Biochemist: The target is the lasso peptide biosynthesis B2 protein from Tolumonas.

Target sequence: MTSFFSCLRCSRLWRFLRLSRGAQYQVCLIVLLLAKMRLKTKYQSSQQLFRVVPLPARDSSVNQFEIKPLVRRIQQMASLVWWRALCLEQALTLSELLQRQSTAHTLFIGVKRDQQTAFAAHAWITVSDEVVLGGPIEAYQVIARYPFLHETHFDETRRPDRNH

Starting nanobody, numbered sequentially along the chain: QVQLQQSGGGLVQAGGSLRLSCAASGRTSNIFLMGWFRQAPGKEREFVGGIFWANGITTYADSVRGRFTISRDDAKATVYLQMNSLKPEDTAVYYCATLDFVIGRDDFELYAIWGQGTQVTVSS

Structural biologist: Every structure and effect on binding here is computed rather than measured.

Biochemist: What does A54S+F101M+D107S do to the nanobody?

Structural biologist: It is predicted to be beneficial and becomes the reference. In CDR2, residue 54 moves from target F50 to Q47, a suitably polar neighbour for serine. In CDR3, M101 keeps target F50 but leaves S46, while S107 preserves a backbone hydrogen bond to target R84. Binder T59 also gains a hydrogen bond to the backbone of target I143. No single mutation can take the credit.

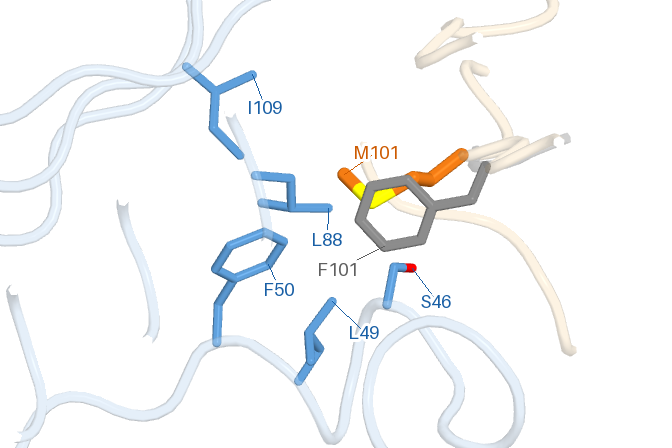
F101M near target S46 and F50, with the old side chain gray, the new one orange and target residues blue. The close-ups each come from a single predicted structure, whose polar contacts are dashed; the text follows the consensus of the predictions, so the two can differ.

Biochemist: How does R105P+Y111K compare?

Structural biologist: It ranks lower. Residue 105 still only grazes target R84 and L86, residue 111 shifts from target T117 to A118, and binder T59 loses its hydrogen bond. That loss or proline's rigidity may contribute.

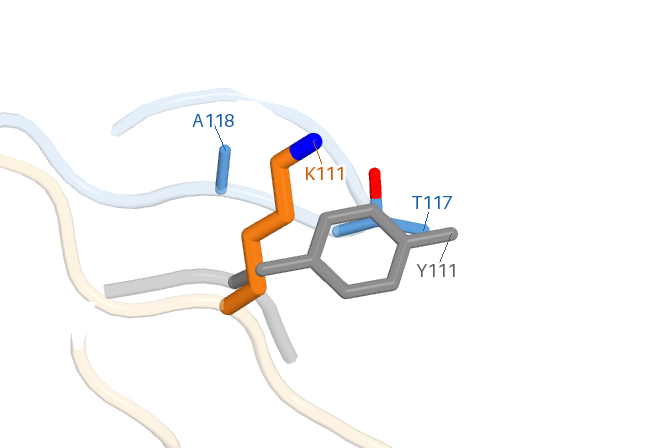
Y111K beside target T117 and A118.

Biochemist: And G104K+L110T?

Structural biologist: Predicted affinity is far lower, with no reliable pose. In the reference, G104 bonds through its backbone to target R84, and L110 rests against target V111 and I143. The shorter, polar threonine may cover that hydrophobic patch poorly, while lysine may restrict the loop.

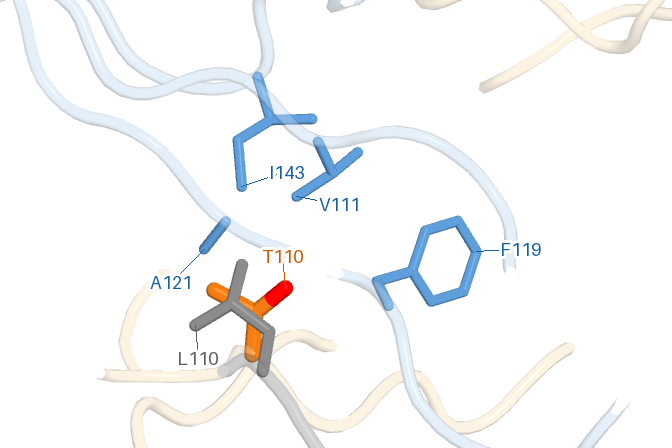
L110T among target V111, F119, A121 and I143.

Biochemist: What about L33Y+S107R?

Structural biologist: This mutant is predicted to weaken binding greatly and cannot be placed with confidence. L33 only brushes target I143 in the reference, whereas S107 bonds to target R84. Arginine there might bring like charges together, but the tyrosine could also be responsible.

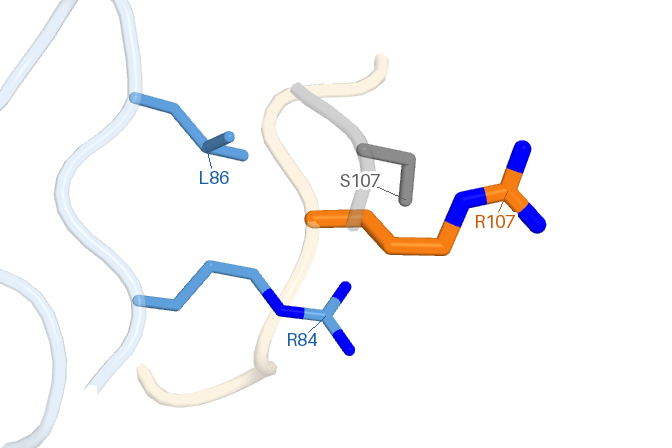
S107R near target R84 and L86.

Biochemist: What happens with R105I+S107D+F108Y?

Structural biologist: It ranks far lower, and its placement is uncertain. The reference's F108 nestles among target L88, I109, A121 and H122, pairing backbones with A121. Burying a hydroxyl in that largely nonpolar pocket may be costly, though the accompanying mutations cloud the inference.

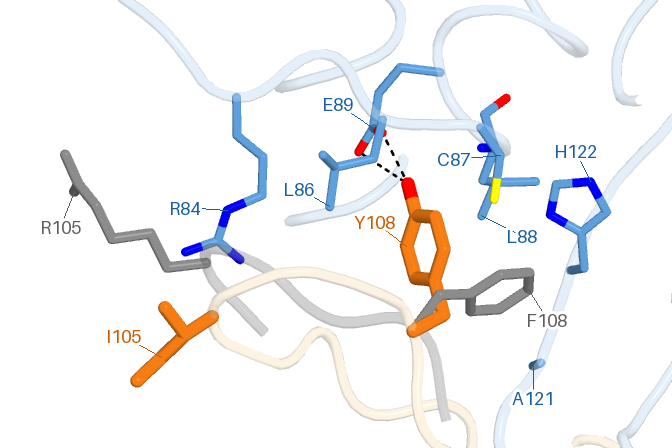
F108Y and R105I with target R84, L86, L88 and H122.

Biochemist: How does I57N+G104Y fare?

Structural biologist: It is predicted to be deleterious. Neither residue at 57 holds a stable contact, and Y104 keeps the backbone bond to target R84. The contacts leave the decline unexplained.

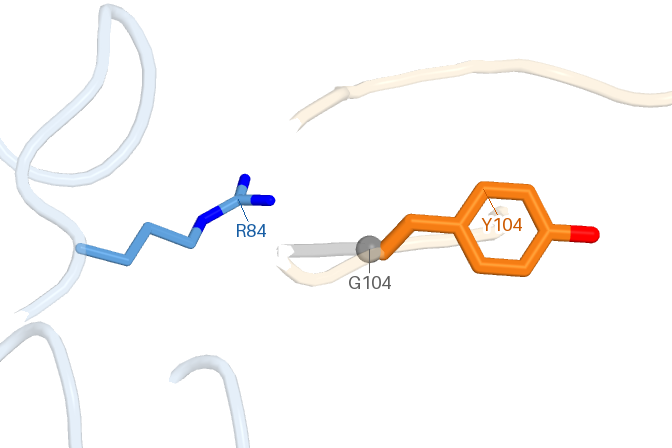
G104Y beside target R84.

Biochemist: And T58N+S107D?

Structural biologist: Predicted affinity is much lower. Residue 58 loses a faint contact with target D161, residue 107 no longer bonds to target R84, and binder T59 loses its bond to target I143. Aspartate at 107 makes the R84 bond in the starting design, so it is not inherently incompatible; N58 may disturb its neighbour T59.

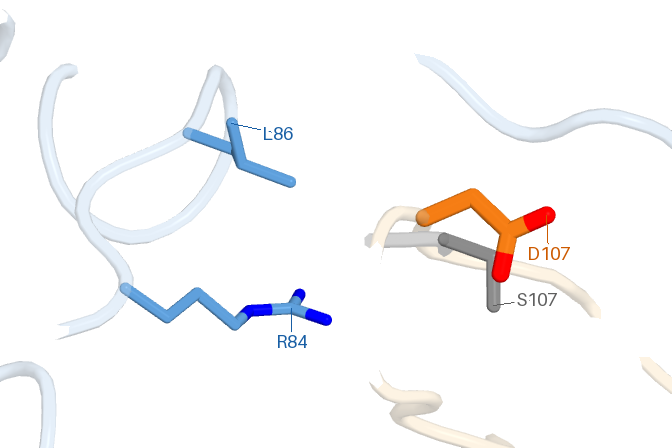
S107D near target R84 and L86.

Biochemist: What does L33F+I57L do?

Structural biologist: It ranks far lower, without a dependable pose. Neither original residue has much contact with the target in the reference, so lost contacts offer little explanation. A ring at 33 might crowd the binder's own loops.

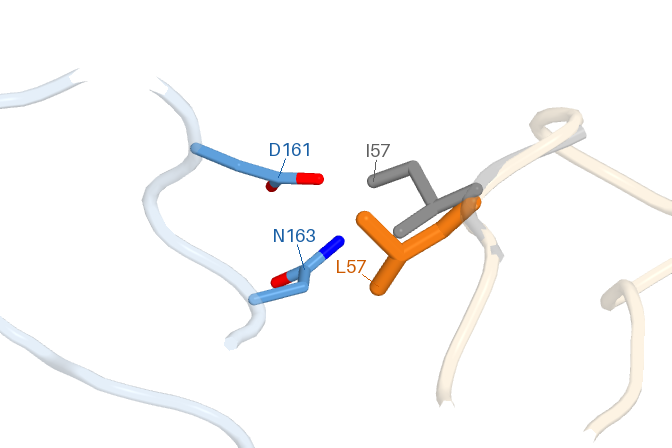
I57L overlaid on the reference pose, with target D161 and N163.

Biochemist: What about F32W+L33P?

Structural biologist: The pair is predicted to be strongly deleterious, and no convincing complex emerges. In the reference, F32 of CDR1 lies against target S46 and F50. Tryptophan may be too bulky for that helical surface, or proline may distort the loop.

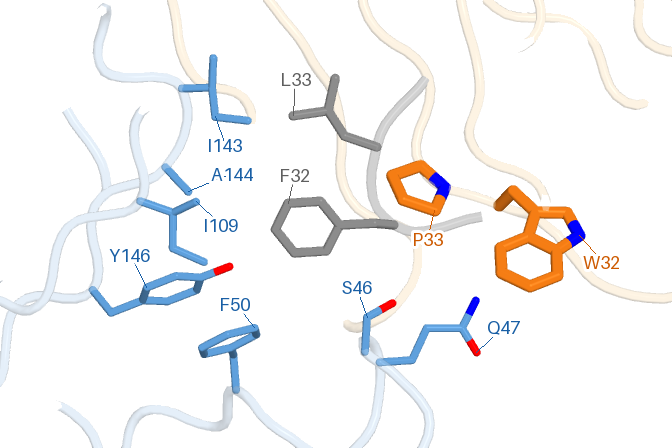
F32W and L33P overlaid on the reference pose, near target S46, F50 and I143.

Biochemist: And F32Y+S107Q?

Structural biologist: That is predicted to be neutral, so the reference stays. Y32 keeps target S46 and F50 and adds a hydrogen bond to target Y146. Q107 retains the bond to target R84, plausibly because a backbone bond needs no particular side chain. An added hydrogen bond does not guarantee a gain.

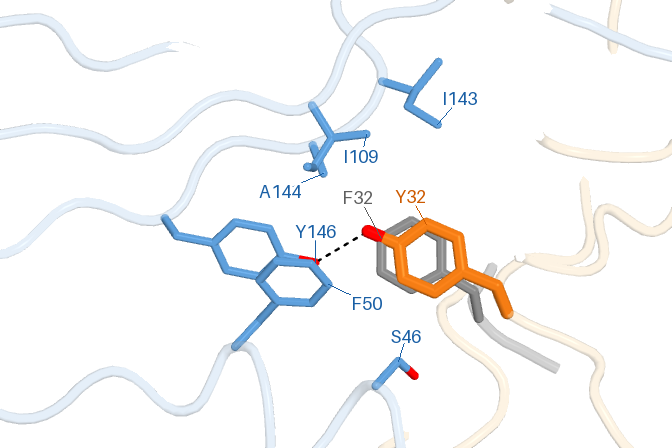
F32Y with target S46, F50 and Y146.

Biochemist: How does R105P+F108M compare?

Structural biologist: It ranks far lower, with its pose unresolved. The other mutant containing R105P keeps a pose and suffers less, which suggests that flexible methionine poorly replaces the F108 ring against target L88 and H122.

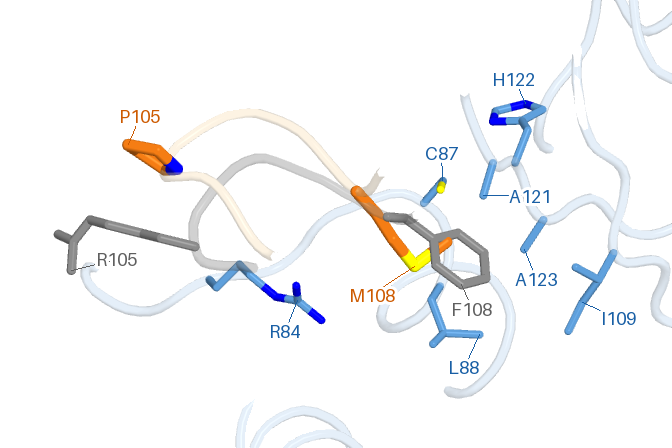
F108M and R105P near target R84, L88 and H122.

Biochemist: What happens with F108L+Y111S?

Structural biologist: Predicted affinity is far lower, again without a trustworthy pose. Two aromatic rings go: F108 from its pocket and Y111 from target T117. The smaller replacements probably cover less surface, but their effects cannot be separated.

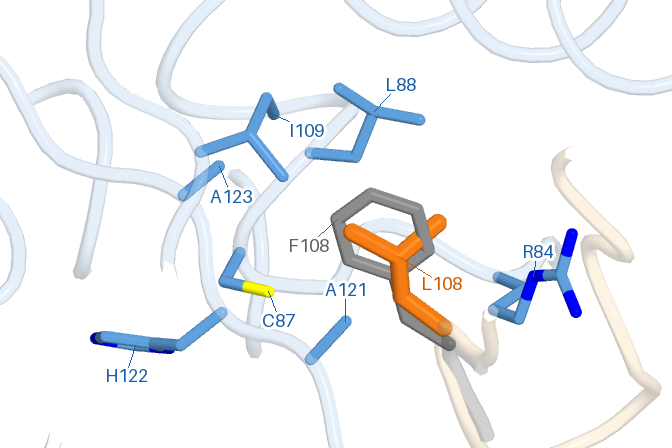
F108L among target L88, I109, A121 and H122.

Biochemist: And E109S+L110M?

Structural biologist: This pair is predicted to strengthen binding and is carried forward in the reference. Like the glutamate, S109 only skims target F119 and A121, now with A120 as well. M110 keeps target V111 and the backbone pairing with F119, while trading target I143 for A121. Methionine may fit this hydrophobic strand surface more easily, or removing the charge at 109 may help.

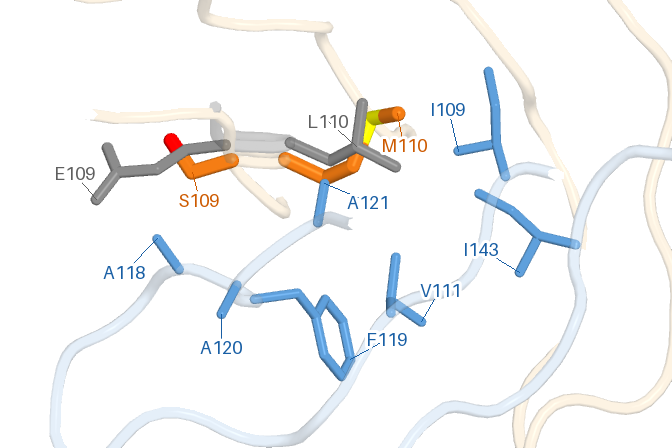
L110M and E109S with target V111, F119, A120 and A121.

Biochemist: What does L99I+S107R do?

Structural biologist: It ranks far below the new reference. R107 forms a salt bridge with target D114 in place of the backbone bond to R84. Residue 99 loses its packing against target F119, and binder T59 loses its hydrogen bond. The new charge pair apparently cannot offset those losses.

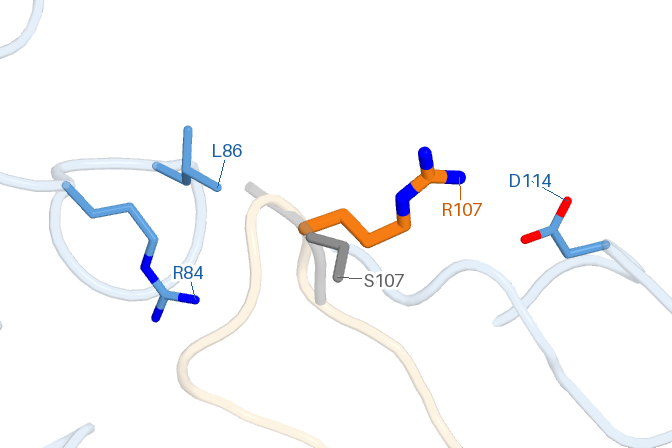
S107R with target R84, L86 and D114.

Biochemist: What about I31T+W53G+N55D?

Structural biologist: Binding is predicted to weaken sharply, and the binder has no settled placement. None of the three original residues consistently touches the target in the reference, so direct contacts do not explain this. They may support the shapes of CDR1 and CDR2.

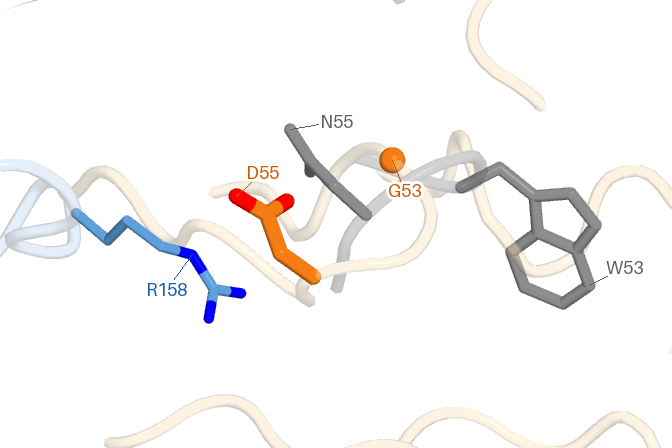
N55D and W53G overlaid on the reference pose, with target R158.

Biochemist: How does I57S+L99A+F108L fare?

Structural biologist: It ranks far lower and adopts a different pose. S57 now touches target I143 and bonds to its backbone, while A99 still meets target F119. L108, however, keeps only target H122, losing the rest of the pocket and the backbone pairing with A121. This suggests that the ring helps anchor CDR3.

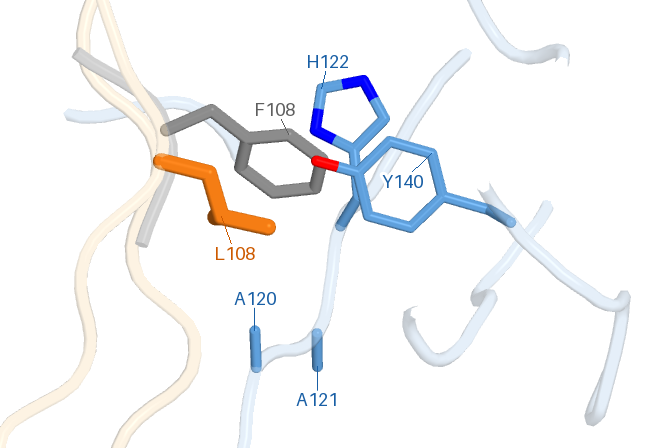
F108L with the old binder overlaid on the new pose, near target A121, H122 and Y140.

Biochemist: And T59M+Y111F+A112S?

Structural biologist: The combination is predicted to be strongly deleterious, leaving no reliable pose. Methionine lacks the hydroxyl that T59 offers the backbone of target I143, and serine adds polarity where A112 meets target F119. Either could matter, while Y111 has only glancing contacts in the reference.

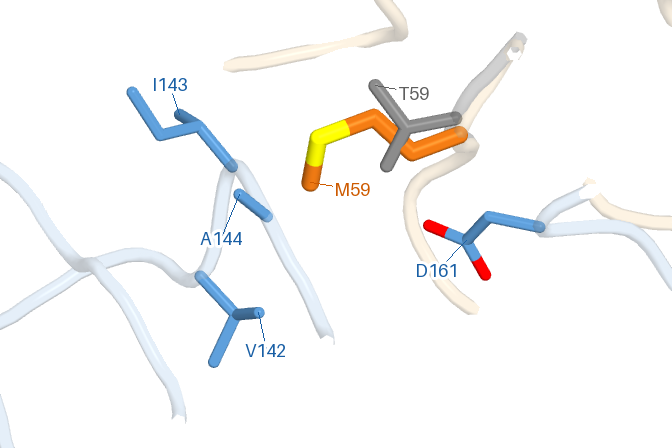
T59M overlaid on the reference pose, beside target V142, I143 and A144.

Biochemist: What happens with S54I+S107N+F108W?

Structural biologist: Predicted affinity is much lower. I54 stays against target Q47. W108 reaches further, adding target C87 and A123, but loses the backbone pairing with A121, and N107 loses the bond to target R84. The larger ring may push the loop's backbone out of position.

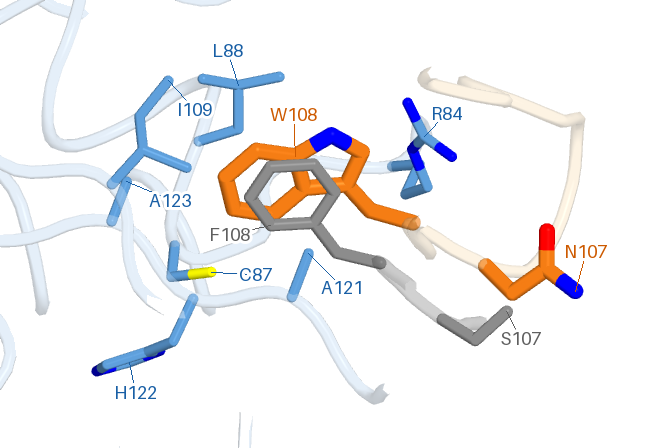
F108W and S107N with target R84, C87, A121 and A123.

Biochemist: Which design ranks highest overall?

Structural biologist: The one carrying A54S+F101M+D107S+E109S+L110M. It ranks far higher than the start, and its interface is predicted with confidence.

Final sequence: QVQLQQSGGGLVQAGGSLRLSCAASGRTSNIFLMGWFRQAPGKEREFVGGIFWSNGITTYADSVRGRFTISRDDAKATVYLQMNSLKPEDTAVYYCATLDMVIGRDSFSMYAIWGQGTQVTVSS

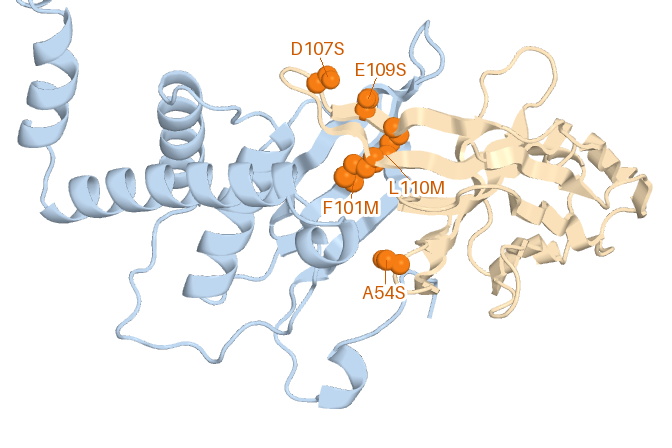
The final complex, with the target pale blue, the binder pale orange and side chains that differ from the start as orange spheres.

Biochemist: What does this target want from a binder?

Structural biologist: The predictions favor hydrophobic packing held in register by backbone hydrogen bonds. In CDR3, that means phenylalanine at 108 among target L88, I109, A121 and H122, and methionine at 110 with serine at 109. The backbones of 108 and 110 pair with target A121 and F119, while binder G104 and S107 bond to target R84.

Around that core, they favor nonpolar binder residues F37, L99, A112 and W114 against target F119, an aromatic at 32 and methionine at 101 against target F50, and serine at 54 beside target Q47. Binder F47 and the T59 hydroxyl engage target I143, and binder D62 forms a salt bridge with target R145.

They disfavor replacing binder F108, L33 or G104, putting proline in the loops, and trading backbone bonds for extra bulk or a salt bridge. Because every mutant combines mutations, these preferences at individual positions remain inferences.